Editing a helical minibinder against a Dermatophagoides kinetochore suppressor protein

The starting design is a three-helix minibinder that lays its first and third helices against the target, a mutant suppressor of kinetochore protein from Dermatophagoides. All structures and changes in binding here come from computation, and none has been checked by measurement.

Target: MPNIKLQSSDGEIFEVDVEVARMSNTLRTMLDDLGIEEDDGEPIPVQNVNSAILRKVIQWATYHKNDPPTPEDDDAREKRTDDISSWDADFLKVDQGTLFEIILAANYLDIKGLLDVTCKTVANMIRGKTPEEIRKTFNIKNDFTPQEEEQIRRENEWCEEK

Starting design: SEDVEELIMEGVILLAKLMQAAKTGDPEEIRREIREILRKLRRILKKLEEMGEPDVAESLRDFFRWVLRKIRLYIKYR

The predicted pose of the binder on its target:
């Protein structure tokens, strides 16, 4: 199988199976526009995804590259609590900051399966917890003074349009 | 509860788009995009309240605050 090179935002080069890279709609479109192989073998830059996060993304995509396609009409609507496989659940046992960085990478690279499973993981955390438990989970303090809350509200009023 | 899960997931995806815009875009050019995403996030919270899920809406609002703090840092130091 042909390999391609991906370069993380911090400069690390990853050689990946082209089918792994094609799980990213963003990368697939680039590869289709340029052909499957680069003649000079230049790395494809993956901006804003550092090497630690890109490694996680490649790990997930490598594991799932041979999965049967998931039709759109039965996406996260698997009727069981095991919609997140045990492998995916273990893969996502990371700190919450890392989990969110994986979500950002999945969105940037447009990897639908990864985005679905990571967002569902966050949704499950939020659905089952009180606001106080959510603050502990994400290390959020109810830490804004009334003045800070007013400032944040005021800073966000510029985006309240009908 | 399926509708609640879908609203939460929509909110998380919008936050990911907002963060991506904040990390990669020129701040002046992305202000309109950020404004539009924030409006959609507020609509999601309002819908959760209308569905009788104010605790979920409050929890999601606190999660939004956490992400918005990170976005502010990216914009300030980028």
């Amino acid at each position: 199988m042909p390999n391609i090179k991906l370069q993380s935002s911090d400069g690390e080069i990853f050689e990946v199976d082209v089918e792994v890279a094609r799980m990213s709609n963003t990368l697939r479109t680039m590869l289709d526009d340029l052909g499957i192989e680069e003649d000079d073998g230049e790395p494809i830059p993956v901006q804003n995804v550092n090497s630690a996060i890109l490694r996680k993304v490649i790990q997930w995509a490598t594991y799932h590259k041979n999965d049967p396609p998931t039709p759109e009409d039965d996406d996260a609507r698997e009727k069981r609590t095991d919609d997140i496989s045990s492998w995916d659940a273990d893969f996502l046992k990371v700190d919450q900051g890392t989990l969110f960085e994986i979500i950002l990478a999945a969105n940037y690279l447009d990897i639908k399966g990864l985005l679905d499973v990571t967002c569902k993981t966050v949704a499950n955390m939020i659905r089952g917890k009180t606001p106080e438990e959510i603050r502990k989970t994400f290390n959020i303090k109810n830490d804004f003074t009334p003045q800070e809350e007013e400032q944040i509200r005021r800073e966000n009023e510029w985006c309240e349009e009908k | 509860s399926e509708d609640v899960e879908e609203l939460i997931m929509e909110g998380v995806i919008l936050l990911a788009k907002l963060m991506q815009a904040a990390k990669t875009g020129d701040p002046e050019e992305i202000r309109r995009e950020i404004r539009e995403i924030l409006r959609k996030l507020r609509r999601i919270l309002k819908k959760l309240e209308e569905m009788g899920e104010p605790d979920v809406a409050e929890s999601l609002r606190d999660f939004f605050r956490w992400v918005l703090r990170k976005i502010r840092l990216y914009i300030k130091y980028r």

On the binder's first helix, I8, M9, V12, I13, A16 and M19 cover target helices between F100 and R127. From the third, F63, W66 and V67 gather around target F100, while E58, D62 and R69 form salt bridges. The second helix touches target W158 and C159. Each candidate is made from the running best, initially this design, and its edits are kept only if it comes out ahead.

1. Hypothetically, would W66Y/K70Q make binding worse or better? Binder W66 rests against target F100, F138 and I140 and hydrogen-bonds to the F138 backbone; K70 has no lasting partner. Worse, the prediction says. No reliable placement emerges, but tyrosine may cover this hydrophobic patch less fully than tryptophan.

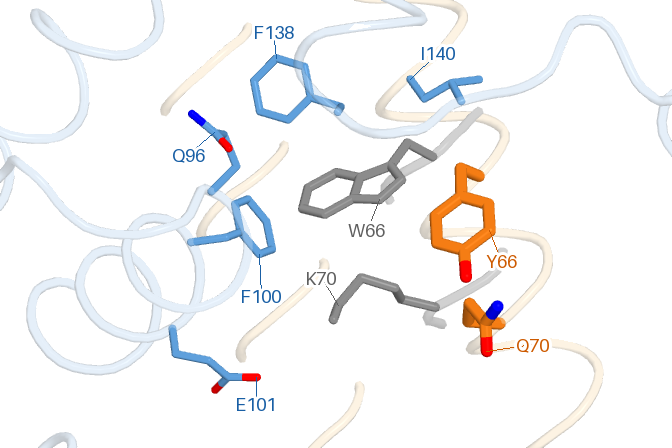
W66Y/K70Q laid onto the earlier design's pose near target F100, F138 and I140, with old side chains gray, new ones orange and target residues blue. Each close-up shows one of several predicted models, with close polar atoms joined by dashes; a bond that most other predictions lack is treated as absent in the text.

2. If we introduce K17Y/T24N, should we expect improvement? Binder K17 only grazes target N107, and T24 grazes target N48. No, expect a steep decline. The binder's position becomes uncertain, and such faint original contacts do not explain why.

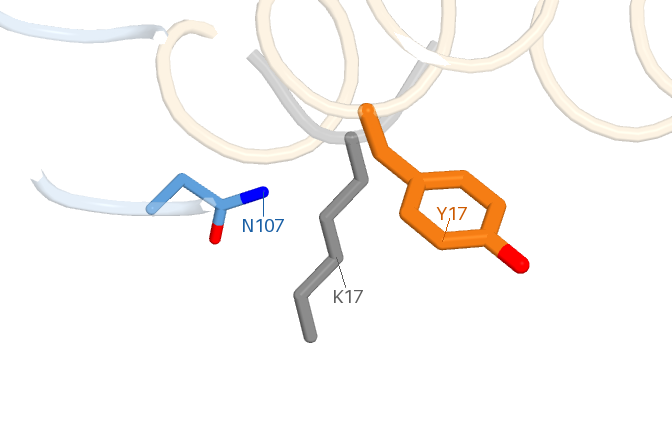
K17Y beside target N107.

3. How does E6V/V12K fare against the running best? Binder E6 makes no regular contact, while V12 nestles among target I103, C119 and V122. It is predicted to fare far worse. The model finds no convincing fit, plausibly because lysine would bury a charge among nonpolar side chains.

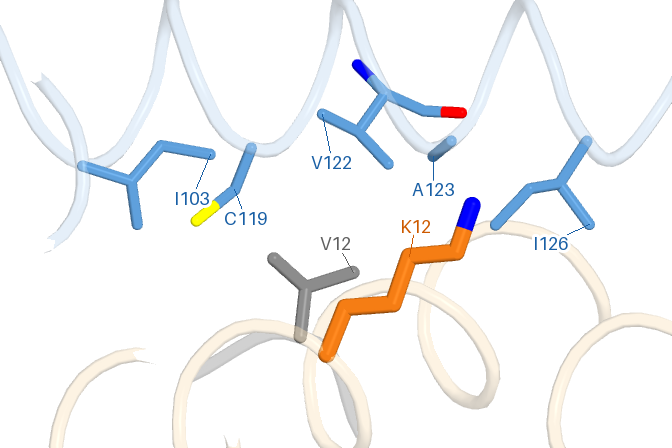
V12K laid onto the earlier design's pose, among target I103, C119 and V122.

4. What happens to binding with E2Y/K23V? Binder E2 brushes target R77; K23 hydrogen-bonds to the backbone of target N48 and pairs with target E101. Predicted binding deteriorates sharply. No dependable pose results. Valine can make neither of lysine's polar links, which may contribute.

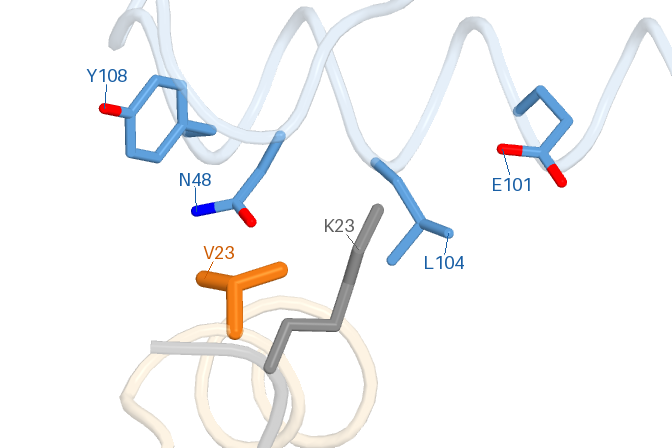
K23V near target N48 and E101.

5. With E5L/K17R, is binding tightened or loosened? Binder E5 lies at the fringe of target K120, A123 and R127, and K17 skims target N107. Loosened, by the look of the prediction. Placement is uncertain, though leucine may forfeit an attraction to the nearby positive charges.

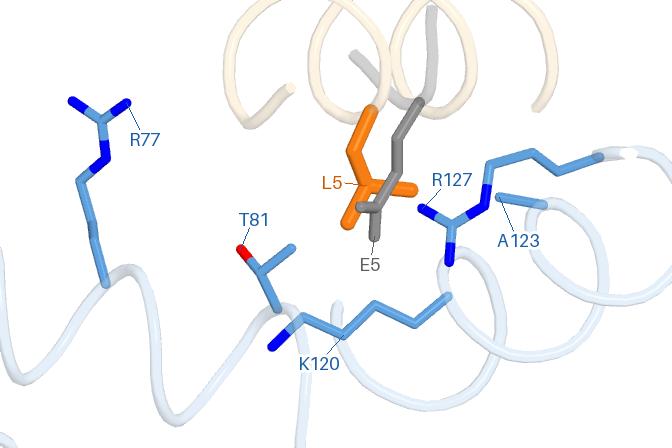
E5L near target K120, A123 and R127.

6. Would E5L/D55E/W66Y be preferred over the running best? Binder E5 borders target K120, D55 just reaches target P131, and W66 covers target F100, F138 and I140. No, the running best is predicted to bind better. The candidate finds no settled position. E5L and W66Y have each appeared in an earlier setback, so either could be responsible.

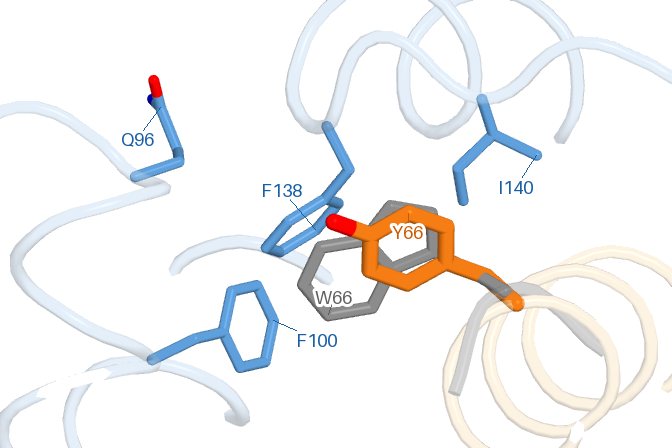
W66Y beside target F100, F138 and I140.

7. Would Q20N/L45R make binding worse or better? Binder Q20 hydrogen-bonds to target N107 and leans on Y108; L45, on the second helix, has no consistent partner. Better, as modelled, and both edits join the running best. N20 keeps the bond to target N107 and trades the Y108 contact for a hydrogen bond to the L104 backbone. R45 remains unengaged, while binder E5 now lies against target K120. The shorter amide may suit this spacing, though its effect is not isolated.

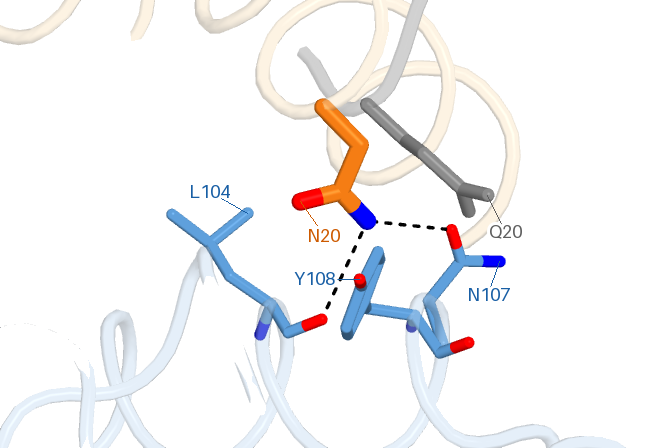
Q20N beside target L104, N107 and Y108.

8. If we introduce A16M/M19V, should we expect improvement? Binder A16 sits against target N107, and M19 against target F100 and L104. No, expect a large decline. No trustworthy complex forms in the model. Methionine may be too bulky for alanine's space, although both edits touch the interface.

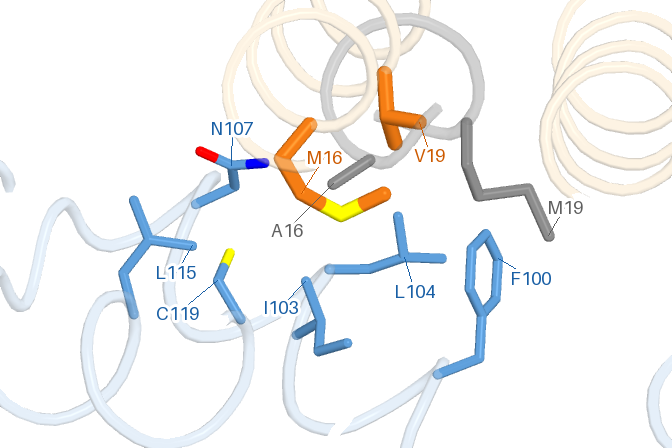
A16M/M19V among target F100, I103, L104 and N107.

9. How does I8L/R65L fare against the running best? Binder I8 fits against target A123, I126 and R127, while R65 has no stable contact. It fares much worse in the prediction, with no clear placement. Leucine branches differently from isoleucine and might fit poorly, but the contacts hardly explain so large a drop.

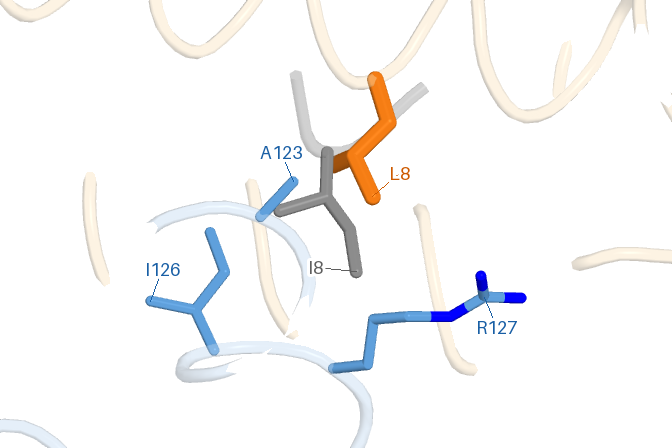
I8L against target A123, I126 and R127.

10. What happens to binding with E2G/K23N? Binder E2 lies near the similarly charged target D82; K23 touches target N48 and hydrogen-bonds to its backbone. Computed binding deteriorates greatly, and the pose is unresolved. Asparagine, like valine earlier, may lack lysine's reach, though both candidates also change E2.

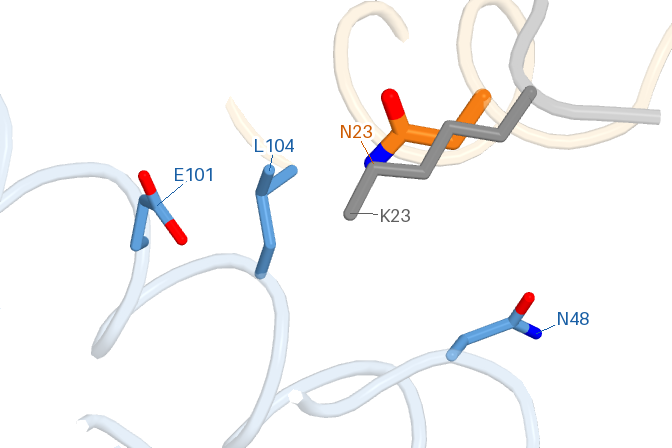
K23N near target N48, E101 and L104.

11. With R42H/S59L/R72H, is binding tightened or loosened? Binder R42 touches target E160, S59 sits against target I134, and R72 has no persistent partner. Much loosened, according to the model, which cannot place the binder reliably. Leucine could crowd serine's small site, and the histidines remove positive charge from a binder facing an acidic target tail.

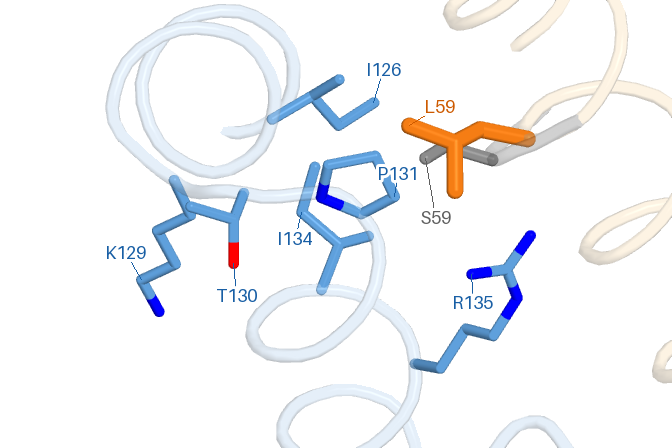
S59L near target K129, P131 and I134.

12. Would E5L/W66Y/R69K be preferred over the running best? Binder E5 now forms a salt bridge with target K120, W66 covers the target F100 patch, and R69 pairs with target D143 and touches F144. No, the running best is predicted to bind far better. No secure pose appears; disturbing both helices' contacts at once may be too costly.

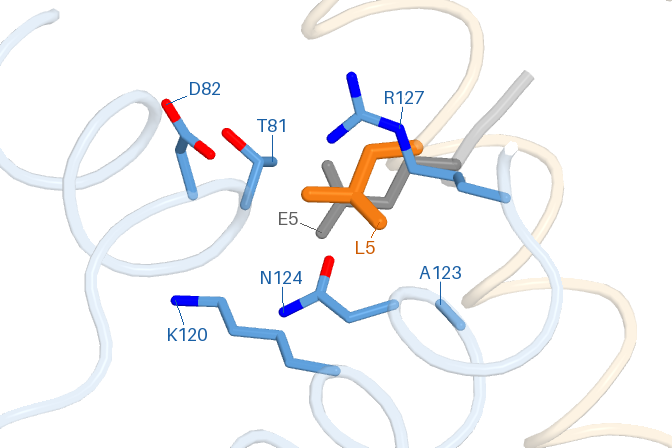
E5L near target D82, K120 and R127.

13. Hypothetically, would E5M/A16K make binding worse or better? Binder E5 pairs with target K120, and A16 lies close against target N107. Far worse, by computation, with the binder's placement in doubt. Methionine cannot keep the salt bridge, and lysine, like the earlier methionine at 16, may overfill a tight space.

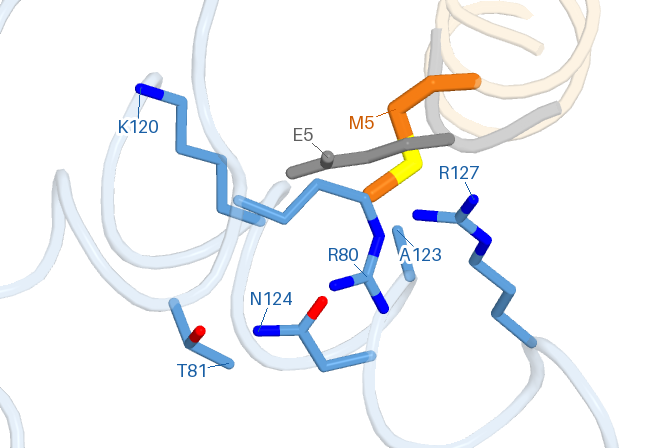
E5M near target K120, A123 and R127.

14. If we introduce I13R/D55E, should we expect improvement? Binder I13 touches target L115 and C119, and D55 touches target P131. Yes, improvement is expected, and both edits are carried forward. R13 gives up target C119 but keeps L115 and adds a salt bridge to D116; E55 still meets target P131. Arginine plausibly helps because its stem can lie on a nonpolar surface while its tip reaches an acid, though it is not tried alone.

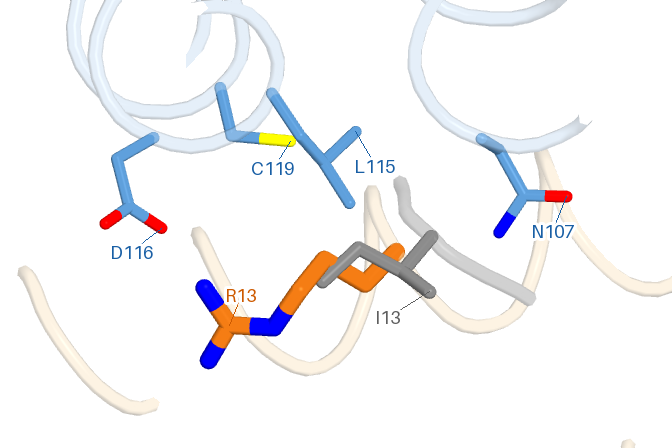
I13R beside target L115, D116 and C119.

15. How does E5L/E33I/R69K fare against the running best? Binder E5 pairs with target K120 despite nearby D82, E33 has no fixed partner, and R69 touches target F144 and now pairs with E148. It is predicted to fare far worse. L5 moves to target T81, A123 and N124, K69 retains only target F144, and I33 stays unengaged. Binder E2 gains a hydrogen bond to target T81, but V4 loses target R127 and V67 loses target F100. The vanished salt bridges are a likely cost: even lysine's matching charge does not preserve arginine's pairing.

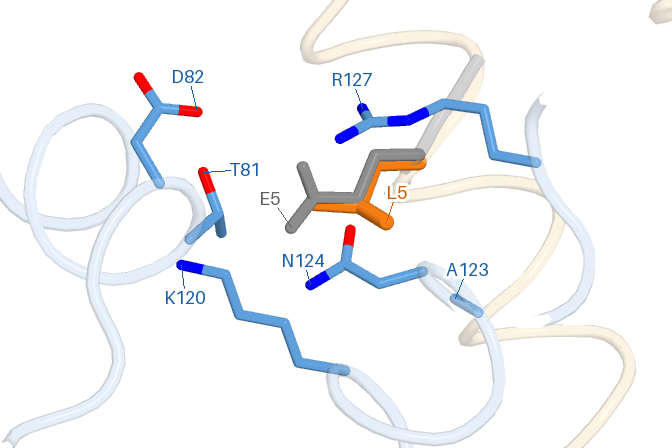
E5L among target T81, K120, A123 and N124.

16. What happens to binding with E5A/F63T/R69K? Binder E5 and R69 pair with target K120 and E148 respectively, and F63 lies against target F100 and F138. Modelled binding deteriorates severely, leaving no credible pose. Small, polar threonine probably leaves a gap among the aromatic rings, on top of any lost charge pairing.

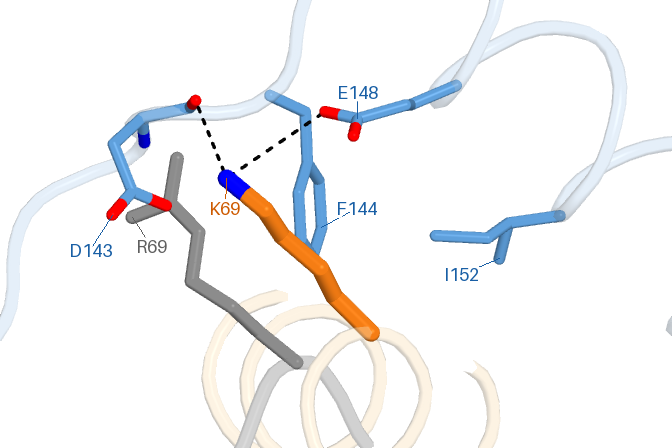
R69K near target D143, F144 and E148.

17. With M19V/D62W/K70Q, is binding tightened or loosened? Binder M19 now touches only target L104, D62 forms a salt bridge with target R135, and K70 has no regular partner. Tightened, by the look of the prediction, so these edits are kept. The pose shifts: V19 meets target F100 and L104, W62 lies against target R135 without a salt bridge, and Q70 stays free. Binder F63 gains target I126, W66 gains target G97 and R69 pairs with target E149, while V4 loses target R127 and E58 loses its bridge to R135. Tryptophan's broad face may suit arginine, but no edit can be credited alone. That M19V and K70Q are tolerated here casts more suspicion on their earlier companions, A16M and W66Y.

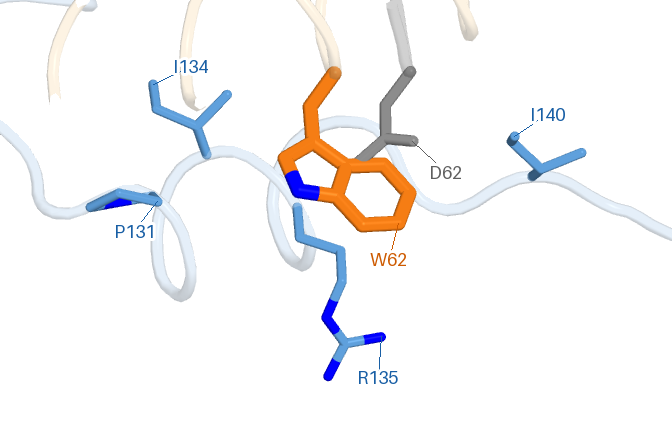
D62W near target P131, I134, R135 and I140.

The best design overall carries I13R/M19V/Q20N/L45R/D55E/D62W/K70Q. It is predicted to bind far better than the start, with a confidently modelled interface.

Final design: SEDVEELIMEGVRLLAKLVNAAKTGDPEEIRREIREILRKLRRIRKKLEEMGEPEVAESLRWFFRWVLRQIRLYIKYR

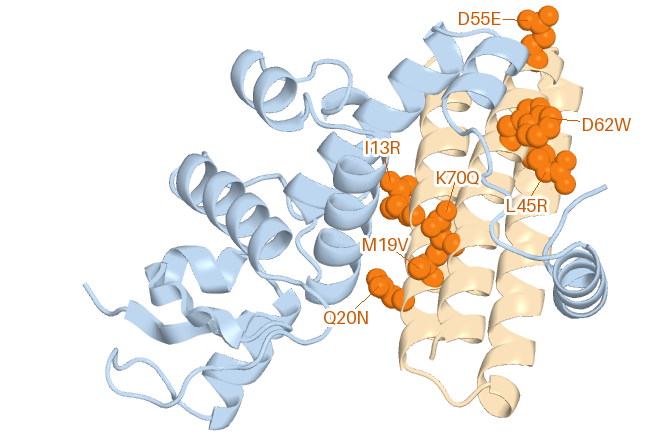
The whole final complex, with the target pale blue, the binder pale orange and side chains that differ from the start as orange spheres.

The predictions favor a hydrophobic center. On the binder's first helix, that means I8 against target A123 and I126, V12 against target I103, C119 and V122, a small alanine at 16, and V19 against target F100 and L104. On the third, it means large aromatics, F63 and W66, against target F100 and F138, with W62 beside target R135 and a small serine at 59.

Around that center, they favor matched polar partners: binder E5 for target K120 and R127, R13 for target D116, and N20 for target L104's backbone and N107. Binder R45, R69 and R72 end up paired with the target's acidic E161, E149 and E160.

Since edits always come in groups, the warnings are inferences. The predictions disfavor charge at binder position 12, bulk at 16 or 59, smaller side chains at 63 or 66, removing the acid at 5, and even the mild-looking I8L and R69K. Replacing K23 also accompanies large predicted losses, although it is no longer a steady contact in the final pose.